# A helical minibinder against a chemoreceptor zinc-binding protein

The surface covered by the binder was mostly helical, a strip of leucine and isoleucine side chains bordered by charged and polar residues, with a loop at one end. It belongs to a chemoreceptor zinc-binding domain-containing protein from Nitrosomonadales, of which the sequence here may be a single domain.

Target sequence: MEVDMALLAGVKDFFGFDAVRASRNDLNLLGAAEAHILWKARLGHHIEGNIREPLEHVLVGQSGFCQLGCWITGPELEAFRDMPEFEQLKEAHRQFHQFGGLIVEKLKVGERSAAREIFRNEYNQALRAIIQALTGINRHLHGG

The binder was a 74-residue miniprotein with three helices.

Starting sequence: MEGLSPEERARRERLAEEAIARIRKAFRELMPDDEEDLEALVELLRQSPPEEVQARAKNFERMLAEERELTGQN

Backbone model:
């Protein structure tokens, strides 16, 4: 299967990626929270079946191709490596994409009720944990 | 923040609160059943520079418009 480059670009724009703002050392924790929230919103609409977009559009976002993942594995958050919030962020981010992928797998085989159950529980819990971890890290960034 | 007059600080805060209100509105339209997530986001917004909060409000509104087009809500 060949990924359409126009599709890939559209998915990145929809999920709030700003390649210029996200490149290299432009750390933006608020933007990361925003992107994951919007991924959840879009996935929720796919679960309800009331959306014109093909399901494949959300697969790119759920594959872990995201800027926050790059920051977690890169040097940008090194100063926070020993904080409990950083460990929470790593695990919650991993779970967010893992459960997002599982939801998509359930939708592909018509298991909409199972997808909705995961969405409302494990997926939502992961998102909240991401936001909470980012809040703790952001507090230290802004000296507050 | 240093070097800003009290009037400029107040203006920036007012604009940030207006942006937060815009984000709340857009968030609720996107995800009407997720008030706990919204409150977590607002906590993060209040710790962020006002200019960044304003940029996020614009992006939330853009994404809401795109979501409405994809779901046929017009």
């Amino acid at each position: 299967m060949e990924v359409d480059m126009a599709l890939l670009a559209g998915v990145k724009d929809f999920f709030g990626f700003d390649a210029v703002r996200a490149s290299r050392n432009d750390l933006n924790l608020l933007g990361a929270a925003e992107a994951h929230i919007l991924w959840k919103a879009r996935l929720g609409h796919h679960i309800e079946g009331n959306i014109r977009e093909p399901l494949e559009h959300v697969l790119v976002g759920q594959s872990g191709f995201c800027q926050l993942g790059c920051w977690i594995t890169g040097p940008e958050l090194e100063a926070f490596r020993d904080m409990p919030e950083f460990e929470q962020l790593k695990e919650a981010h991993r779970q967010f994409h893992q459960f997002g992928g599982l939801i998509v797998e359930k939708l592909k085989v018509g298991e909409r009720s199972a997808a909705r159950e995961i969405f409302r529980n494990e997926y939502n819990q992961a998102l909240r944990a991401i936001i909470q971890a980012l809040t703790g890290i952001n507090r230290h960034l802004h000296g507050g | 923040m240093e070097g800003l007059s009290p009037e400029e600080r107040a203006r920036r805060e007012r604009l940030a609160e207006e942006a937060i209100a815009r984000i709340r509105k857009a968030f609720r339209e996107l995800m009407p059943d997720d008030e706990e997530d919204l409150e977590a986001l607002v906590e993060l917004l209040r710790q962020s520079p006002p200019e960044e909060v304003q940029a996020r409000a614009k992006n939330f509104e853009r994404m809401l418009a795109e979501e409405r087009e994809l779901t046929g809500q017009n």

All structures and outcomes here were computed, by predicting each complex and assessing its interface, and none was measured. Each round made one edit to the current lead and was judged against it.

## The leucines of helix 2

The first round, Leu41Lys, gave what was expected to be a far weaker binder. Leu41 had rested against the target's Ile37, whereas the lysine lay against the target's Glu34. The binder shifted on the surface, and its Asn59 lost both its hydrogen bond and its packing with that glutamate. A nearby acid was apparently poor compensation for putting a charge in a hydrophobic spot.

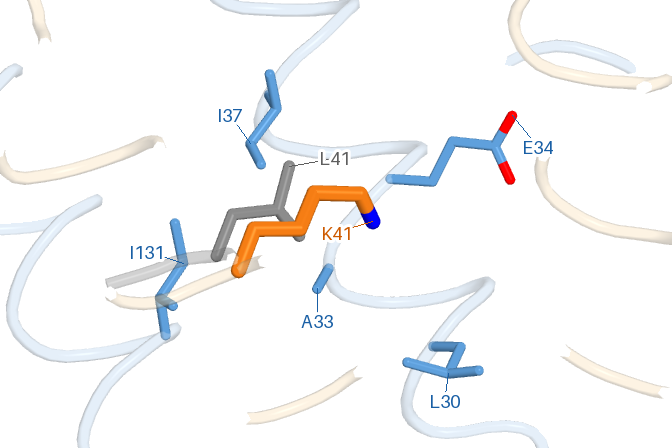
Leu41Lys near target Leu30, Glu34, Ile37 and Ile131, with the old side chain in gray, the new one in orange and the target's residues in blue. Dashes in these pictures mark polar contacts in a single prediction; the discussion ignores those that don't recur across predictions.

Leu44Gln, one turn along the helix, came out behind in the prediction. The leucine had nestled among the target's Leu30, Leu134, Thr135 and Asn138. Glutamine made a hydrogen bond to the backbone of target Leu29 but let go of Leu134, and packing against target Ala41 and Leu38 was lost elsewhere. The new bond probably did not repay the cost of burying an amide.

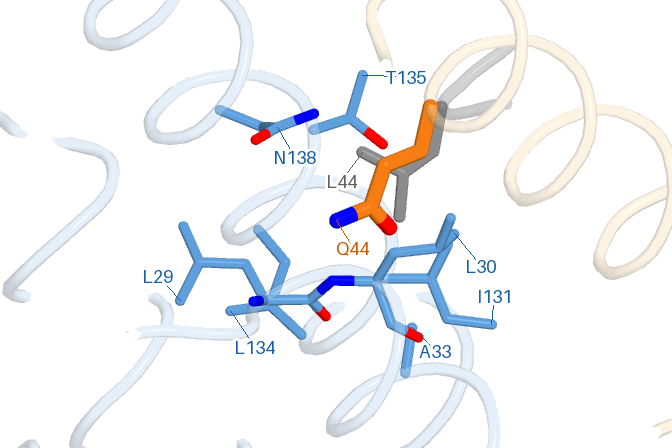
Leu44Gln among target Leu29, Leu30, Leu134, Thr135 and Asn138.

At the same position, Leu44His was predicted to bind more weakly. Histidine kept all the leucine's partners, reached target Leu29 and hydrogen-bonded to target Thr135, although the binder's Leu30 lost touch with target Ala41. Local contacts alone do not explain the decline, which may reflect a preference for a nonpolar side chain here.

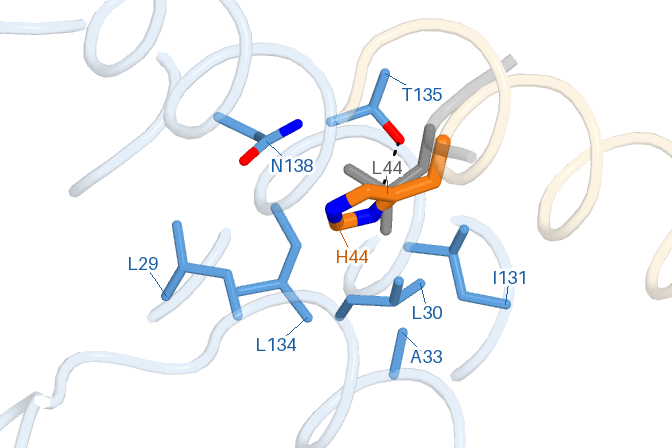
Leu44His with target Leu29, Leu30, Leu134, Thr135 and Asn138.

## The loops flanking helix 2

Ser48Phe, in the loop after helix 2, was predicted to be advantageous and became the current lead. Serine had only grazed the target's Leu30 and Asn138, while the phenyl ring lay against both, presumably covering surface that had been left exposed. Nearby, the binder's Gln47 gained a hydrogen bond to the backbone of target Thr135, and its Leu44 gave up contact with Asn138.

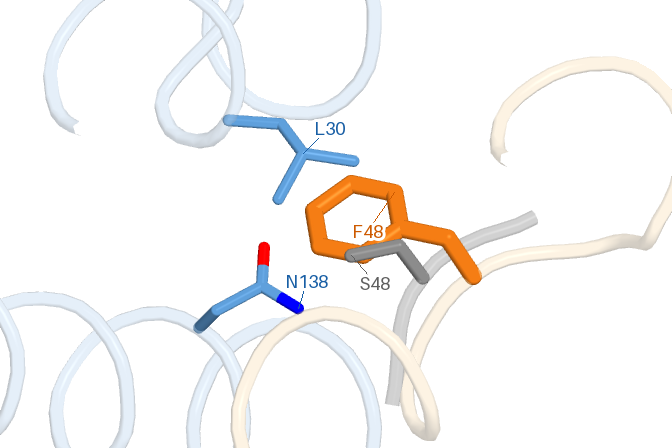
Ser48Phe beside target Leu30 and Asn138.

The next round made Phe48Met, which was expected to hurt. Methionine still reached target Leu30 but not Asn138, which went back to touching the binder's Leu44. A broad, rigid ring seemed to span this patch better than a flexible chain, and Phe48 stayed.

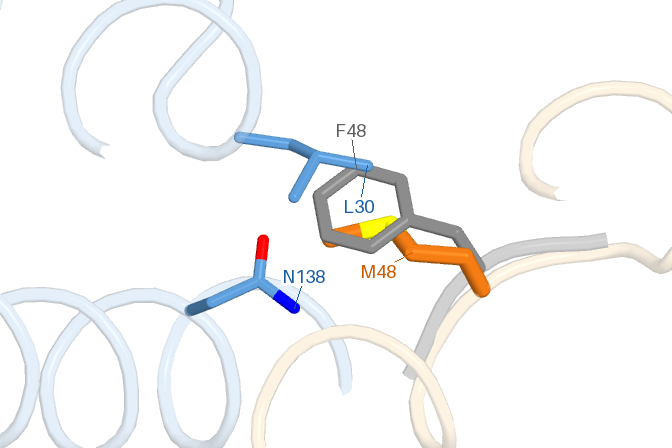
Phe48Met beside target Leu30 and Asn138.

With Met31Leu, in the loop before helix 2, the design was predicted to bind more tightly, and the edit was carried forward. Methionine had touched the target's Ile37, Lys40 and Ala41. In this model leucine touched only Lys40 and Ala41, while the binder's Glu67 picked up target Leu38. These contacts offer no clear reason for the gain, though leucine may lose less conformational freedom on binding.

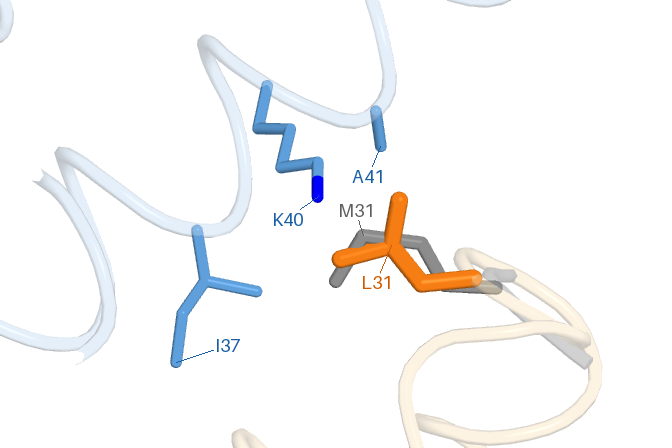
Met31Leu against target Ile37, Lys40 and Ala41.

## Glutamates facing target arginines

Glu36Gln, early in helix 2, was predicted to be tolerated, with no real change, and was not kept. The glutamate had formed a salt bridge with target Arg128. Glutamine stayed against that arginine and hydrogen-bonded to it, suggesting that a neutral polar partner was enough.

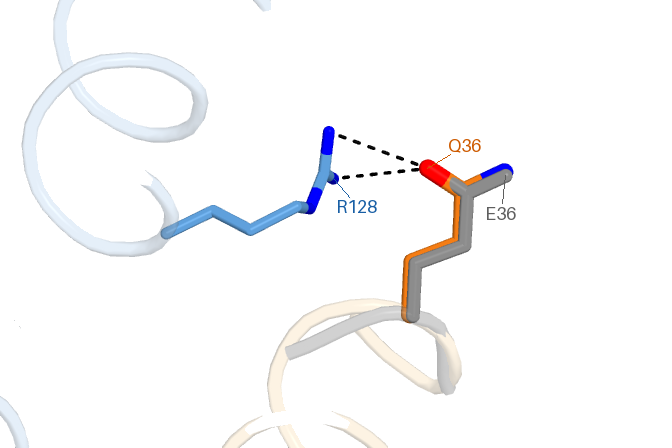
Glu36Gln facing target Arg128.

In helix 3, Glu67Asp came out level with the current lead. Glutamate had lain along the target's Leu38, Arg42 and His45, with a salt bridge to the arginine and a hydrogen bond to the histidine. The shorter aspartate retained only the interactions with His45, and the binder's Thr71 parted from target Asn50. The salt bridge seemed to add little, perhaps because water competes for such charges. Glu67 remained.

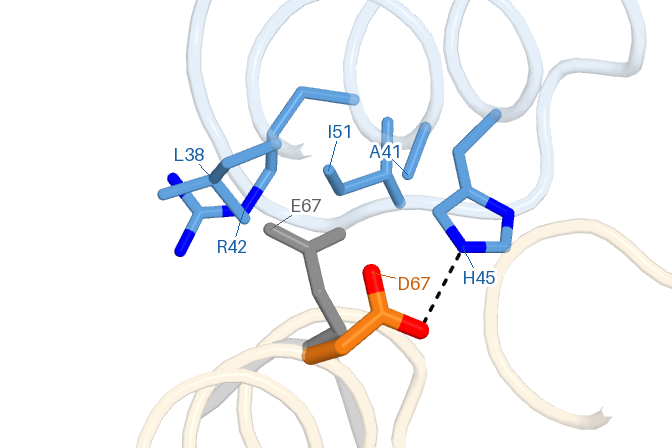
Glu67Asp near target Leu38, Arg42 and His45.

## The aromatic ring of helix 3

Phe60Tyr was expected neither to help nor to hurt, so the current lead stood. Both rings sat against the target's Glu34 and Ile37, and there appeared to be room for the hydroxyl. Elsewhere the binder's Gln47 lost its contacts with target Arg139, and its Arg56 lost packing with Glu34, at no evident cost.

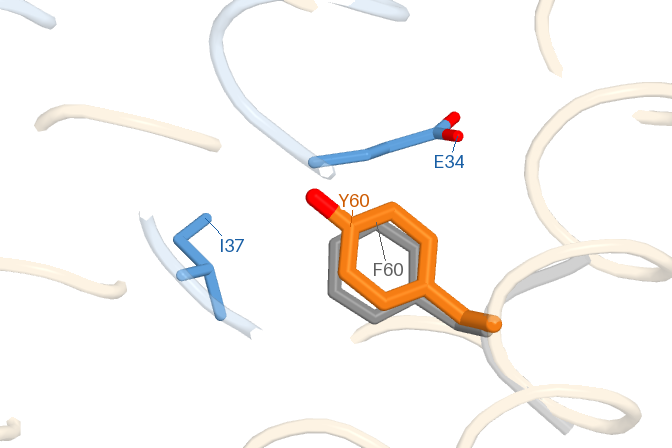
Phe60Tyr over target Glu34 and Ile37.

Phe60Val was predicted to be severely damaging. Valine still touched target Glu34 but fell short of Ile37. Farther along the helix, the binder's Met63 gained target Phe14 and its Glu67 lost target Leu38. Since either aromatic ring reached Ile37, the likeliest cause was the loss of hydrophobic cover over that isoleucine, the same residue abandoned by Leu41Lys.

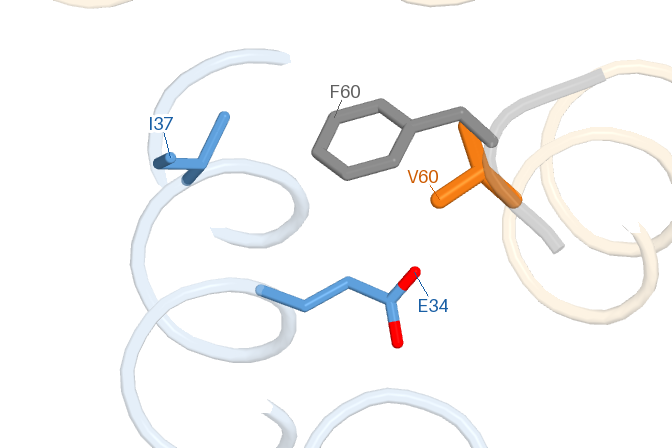
Phe60Val over target Glu34 and Ile37.

## Helix 2 along the target's C-terminal helix

Leu44Ser was expected to be a weaker binder. Serine kept target Thr135 and hydrogen-bonded to Asn138, but could not reach the target's Leu30 or Leu134. Contacts rearranged around it: some formed, including one from the binder's Phe48 to target His142, but its Ala40 and Leu41 separated from target Ile131 and Ile37, respectively. As with glutamine and histidine, a hydrogen bond seemed no substitute for leucine's nonpolar bulk.

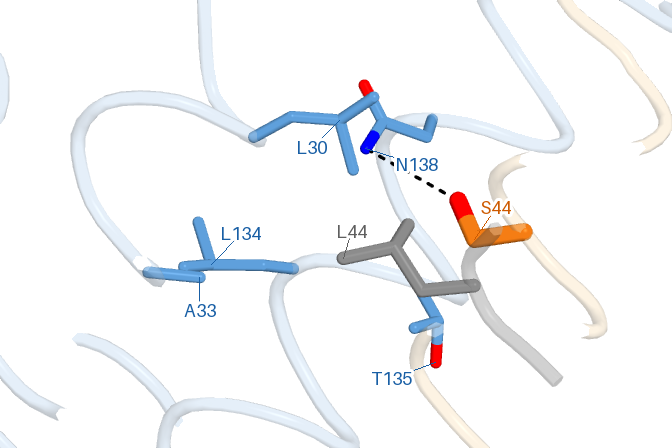
Leu44Ser among target Leu30, Leu134, Thr135 and Asn138.

The round with Gln47Arg came out behind in the prediction. Glutamine had hydrogen-bonded to the target's Asn138 and to the backbone of Thr135 and Arg139, while leaning on Arg139. The new arginine lost these interactions and brought its own positive charge close to that of Arg139, so repulsion probably contributed.

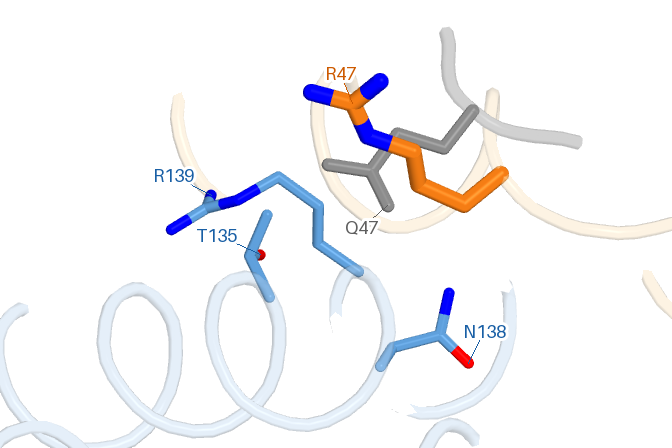
Gln47Arg near target Thr135, Asn138 and Arg139.

Gln47Ser was predicted to bind about as tightly as the current lead and was not adopted. Serine hydrogen-bonded to target Asn138 through both backbone and side chain and still touched Arg139. Elsewhere, contacts were gained with target Ile131 and His142 and lost with Lys40 and Glu34. A small neutral residue appeared adequate here.

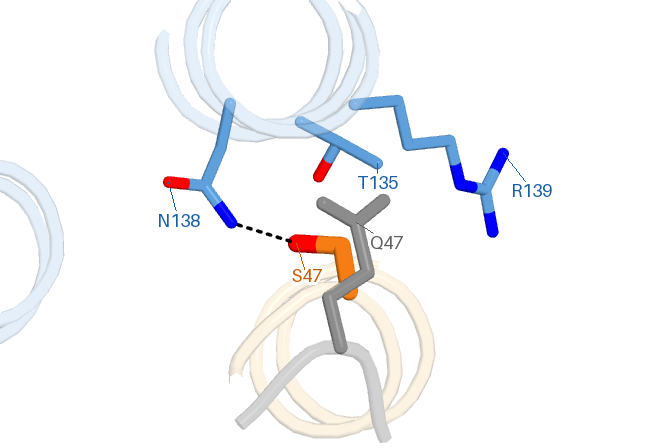
Gln47Ser near target Thr135, Asn138 and Arg139.

Toward the other end of the helix, Asp37Ser came out ahead in the prediction and joined Phe48 and Leu31 in the current lead. Aspartate had formed salt bridges with the target's Lys40 and Arg128. Serine gave them up, settled against target Leu127 and hydrogen-bonded to the backbone of Arg128. The binder's Asp33 and Asp34 now reached target Asn124, and its Leu44 reached Ile131. A smaller, uncharged side chain may have let the helices sit closer while being easier to strip of water.

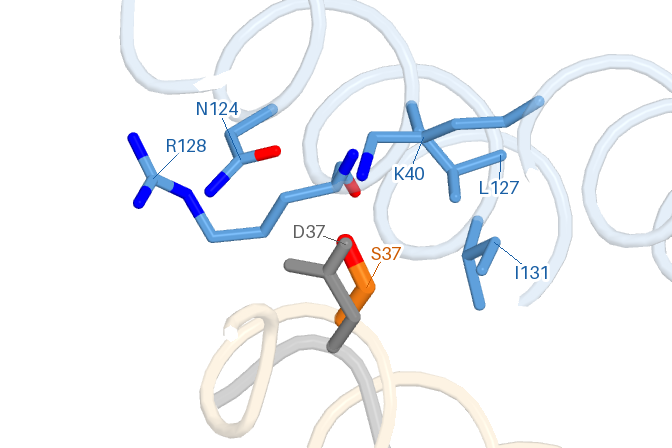
Asp37Ser with target Lys40, Asn124, Leu127, Arg128 and Ile131.

## Polar positions around the interface

Arg56Ser, in helix 3, left predicted binding essentially unchanged. Arginine had stretched across the target's Leu30 and Glu34, forming a salt bridge with the latter and a hydrogen bond with Asn28. Serine kept Leu30 and hydrogen-bonded to Glu34, and the binder's Asn59 closed against that glutamate, perhaps compensating. The contacts with target Asn124 and the bond from binder Ser37 to the target backbone disappeared without a net penalty, so they alone are unlikely to explain the previous gain. Arg56 was retained.

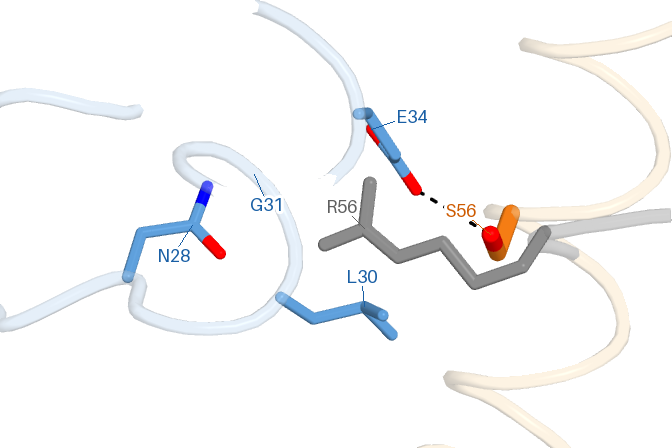
Arg56Ser beside target Asn28, Leu30 and Glu34.

Back on helix 2, Gln47Leu was predicted to be tolerated, with no advantage to carry forward. Leucine lay against the target's Asn138 and Arg139 without any of the glutamine's hydrogen bonds. Those bonds therefore looked dispensable, which strengthens the case that charge was the trouble with arginine.

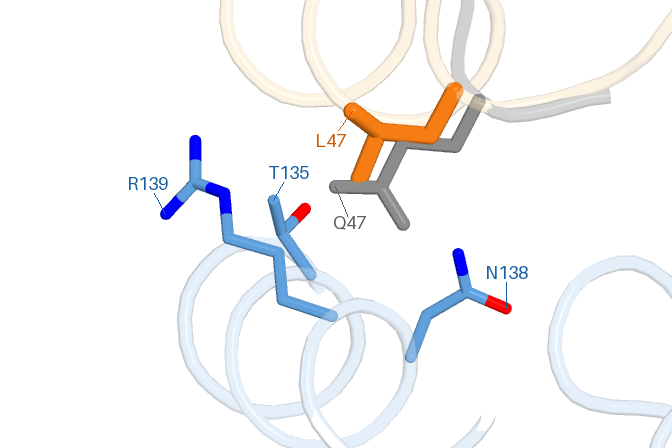
Gln47Leu near target Thr135, Asn138 and Arg139.

Glu69Ala, late in helix 3, made no appreciable difference to the prediction and was set aside. The glutamate had only brushed target Arg52, and alanine had no consistent partner, so there was probably little to lose.

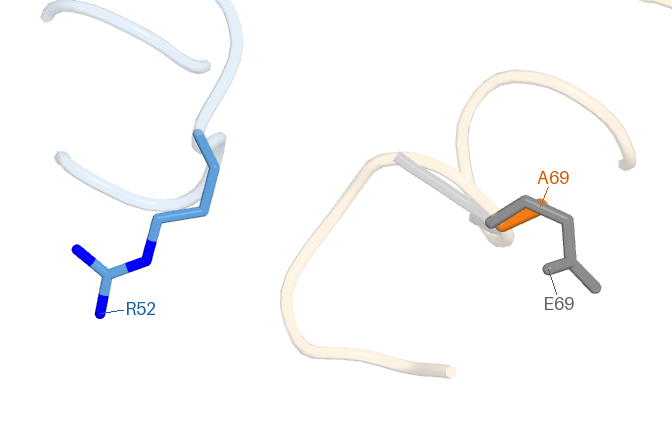
Glu69Ala near target Arg52.

Arg56Met came out even with the current lead, which stayed in place. Methionine preserved the packing against target Leu30 and Glu34 without the salt bridge or hydrogen bond. The binder's Asn59 and Phe60 gained packing with target Glu34 and Leu38, respectively, while its Glu67 lost Leu38 and its Leu70 lost Arg42. The charge at position 56 again seemed unnecessary.

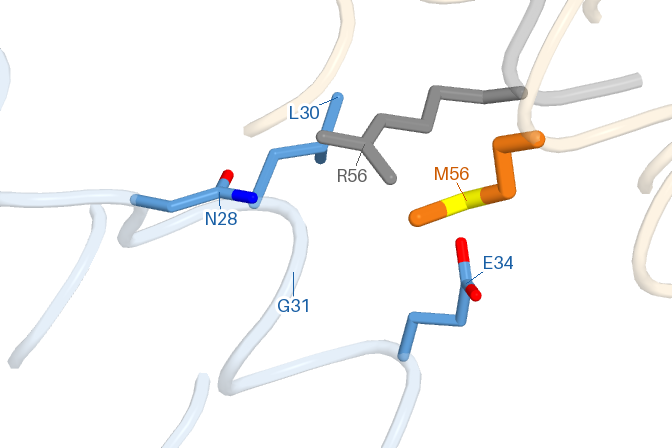
Arg56Met beside target Asn28, Leu30 and Glu34.

Arg56Ala was expected to be neither a stronger nor a weaker binder, and was not kept. Alanine touched only target Leu30. As with serine, the binder's Asn59 moved against target Glu34, and the hydrogen bonds from its Asp33 and Ser37 were lost. Every residue tried at position 56 reached Leu30, which may be all the position needed to do.

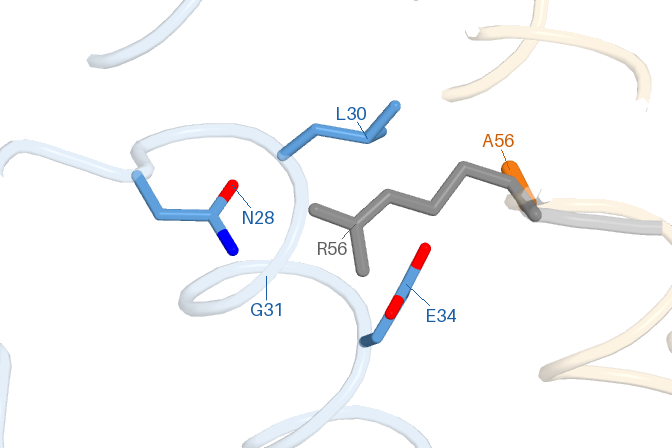
Arg56Ala beside target Asn28, Leu30 and Glu34.

## The interface as a whole

The best design of the series combined Met31Leu, Asp37Ser and Ser48Phe. It came out far ahead of the starting design in the prediction, and its interface was modelled with confidence.

Final sequence: MEGLSPEERARRERLAEEAIARIRKAFRELLPDDEESLEALVELLRQFPPEEVQARAKNFERMLAEERELTGQN

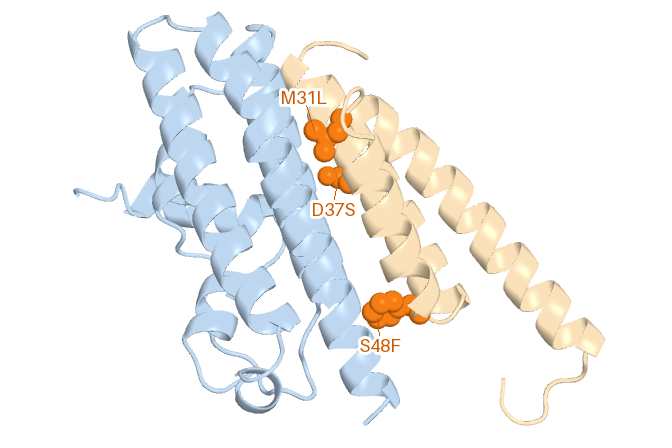
The final complex, with the target in pale blue, the binder in pale orange and the side chains from Met31Leu, Asp37Ser and Ser48Phe as orange spheres.

Above all, the predictions favored hydrophobic cover over the target's Ile37 and Leu30. The binder's Leu41 and an aromatic ring at position 60, either phenylalanine or tyrosine, covered Ile37. Around target Leu30, leucine at binder position 44 beat every polar replacement tried, and phenylalanine at 48 beat serine and methionine. Leucine was preferred to methionine at binder position 31, and a small neutral serine to aspartate at 37.

The salt bridges tested counted for much less: binder positions 36, 56 and 67 gave theirs up at little predicted cost, and position 47 accepted glutamine, serine or leucine. The predictions argued against a lysine at 41, a short side chain in place of the ring at 60, polar residues at 44, and a positive charge at 47 beside the target's Arg139.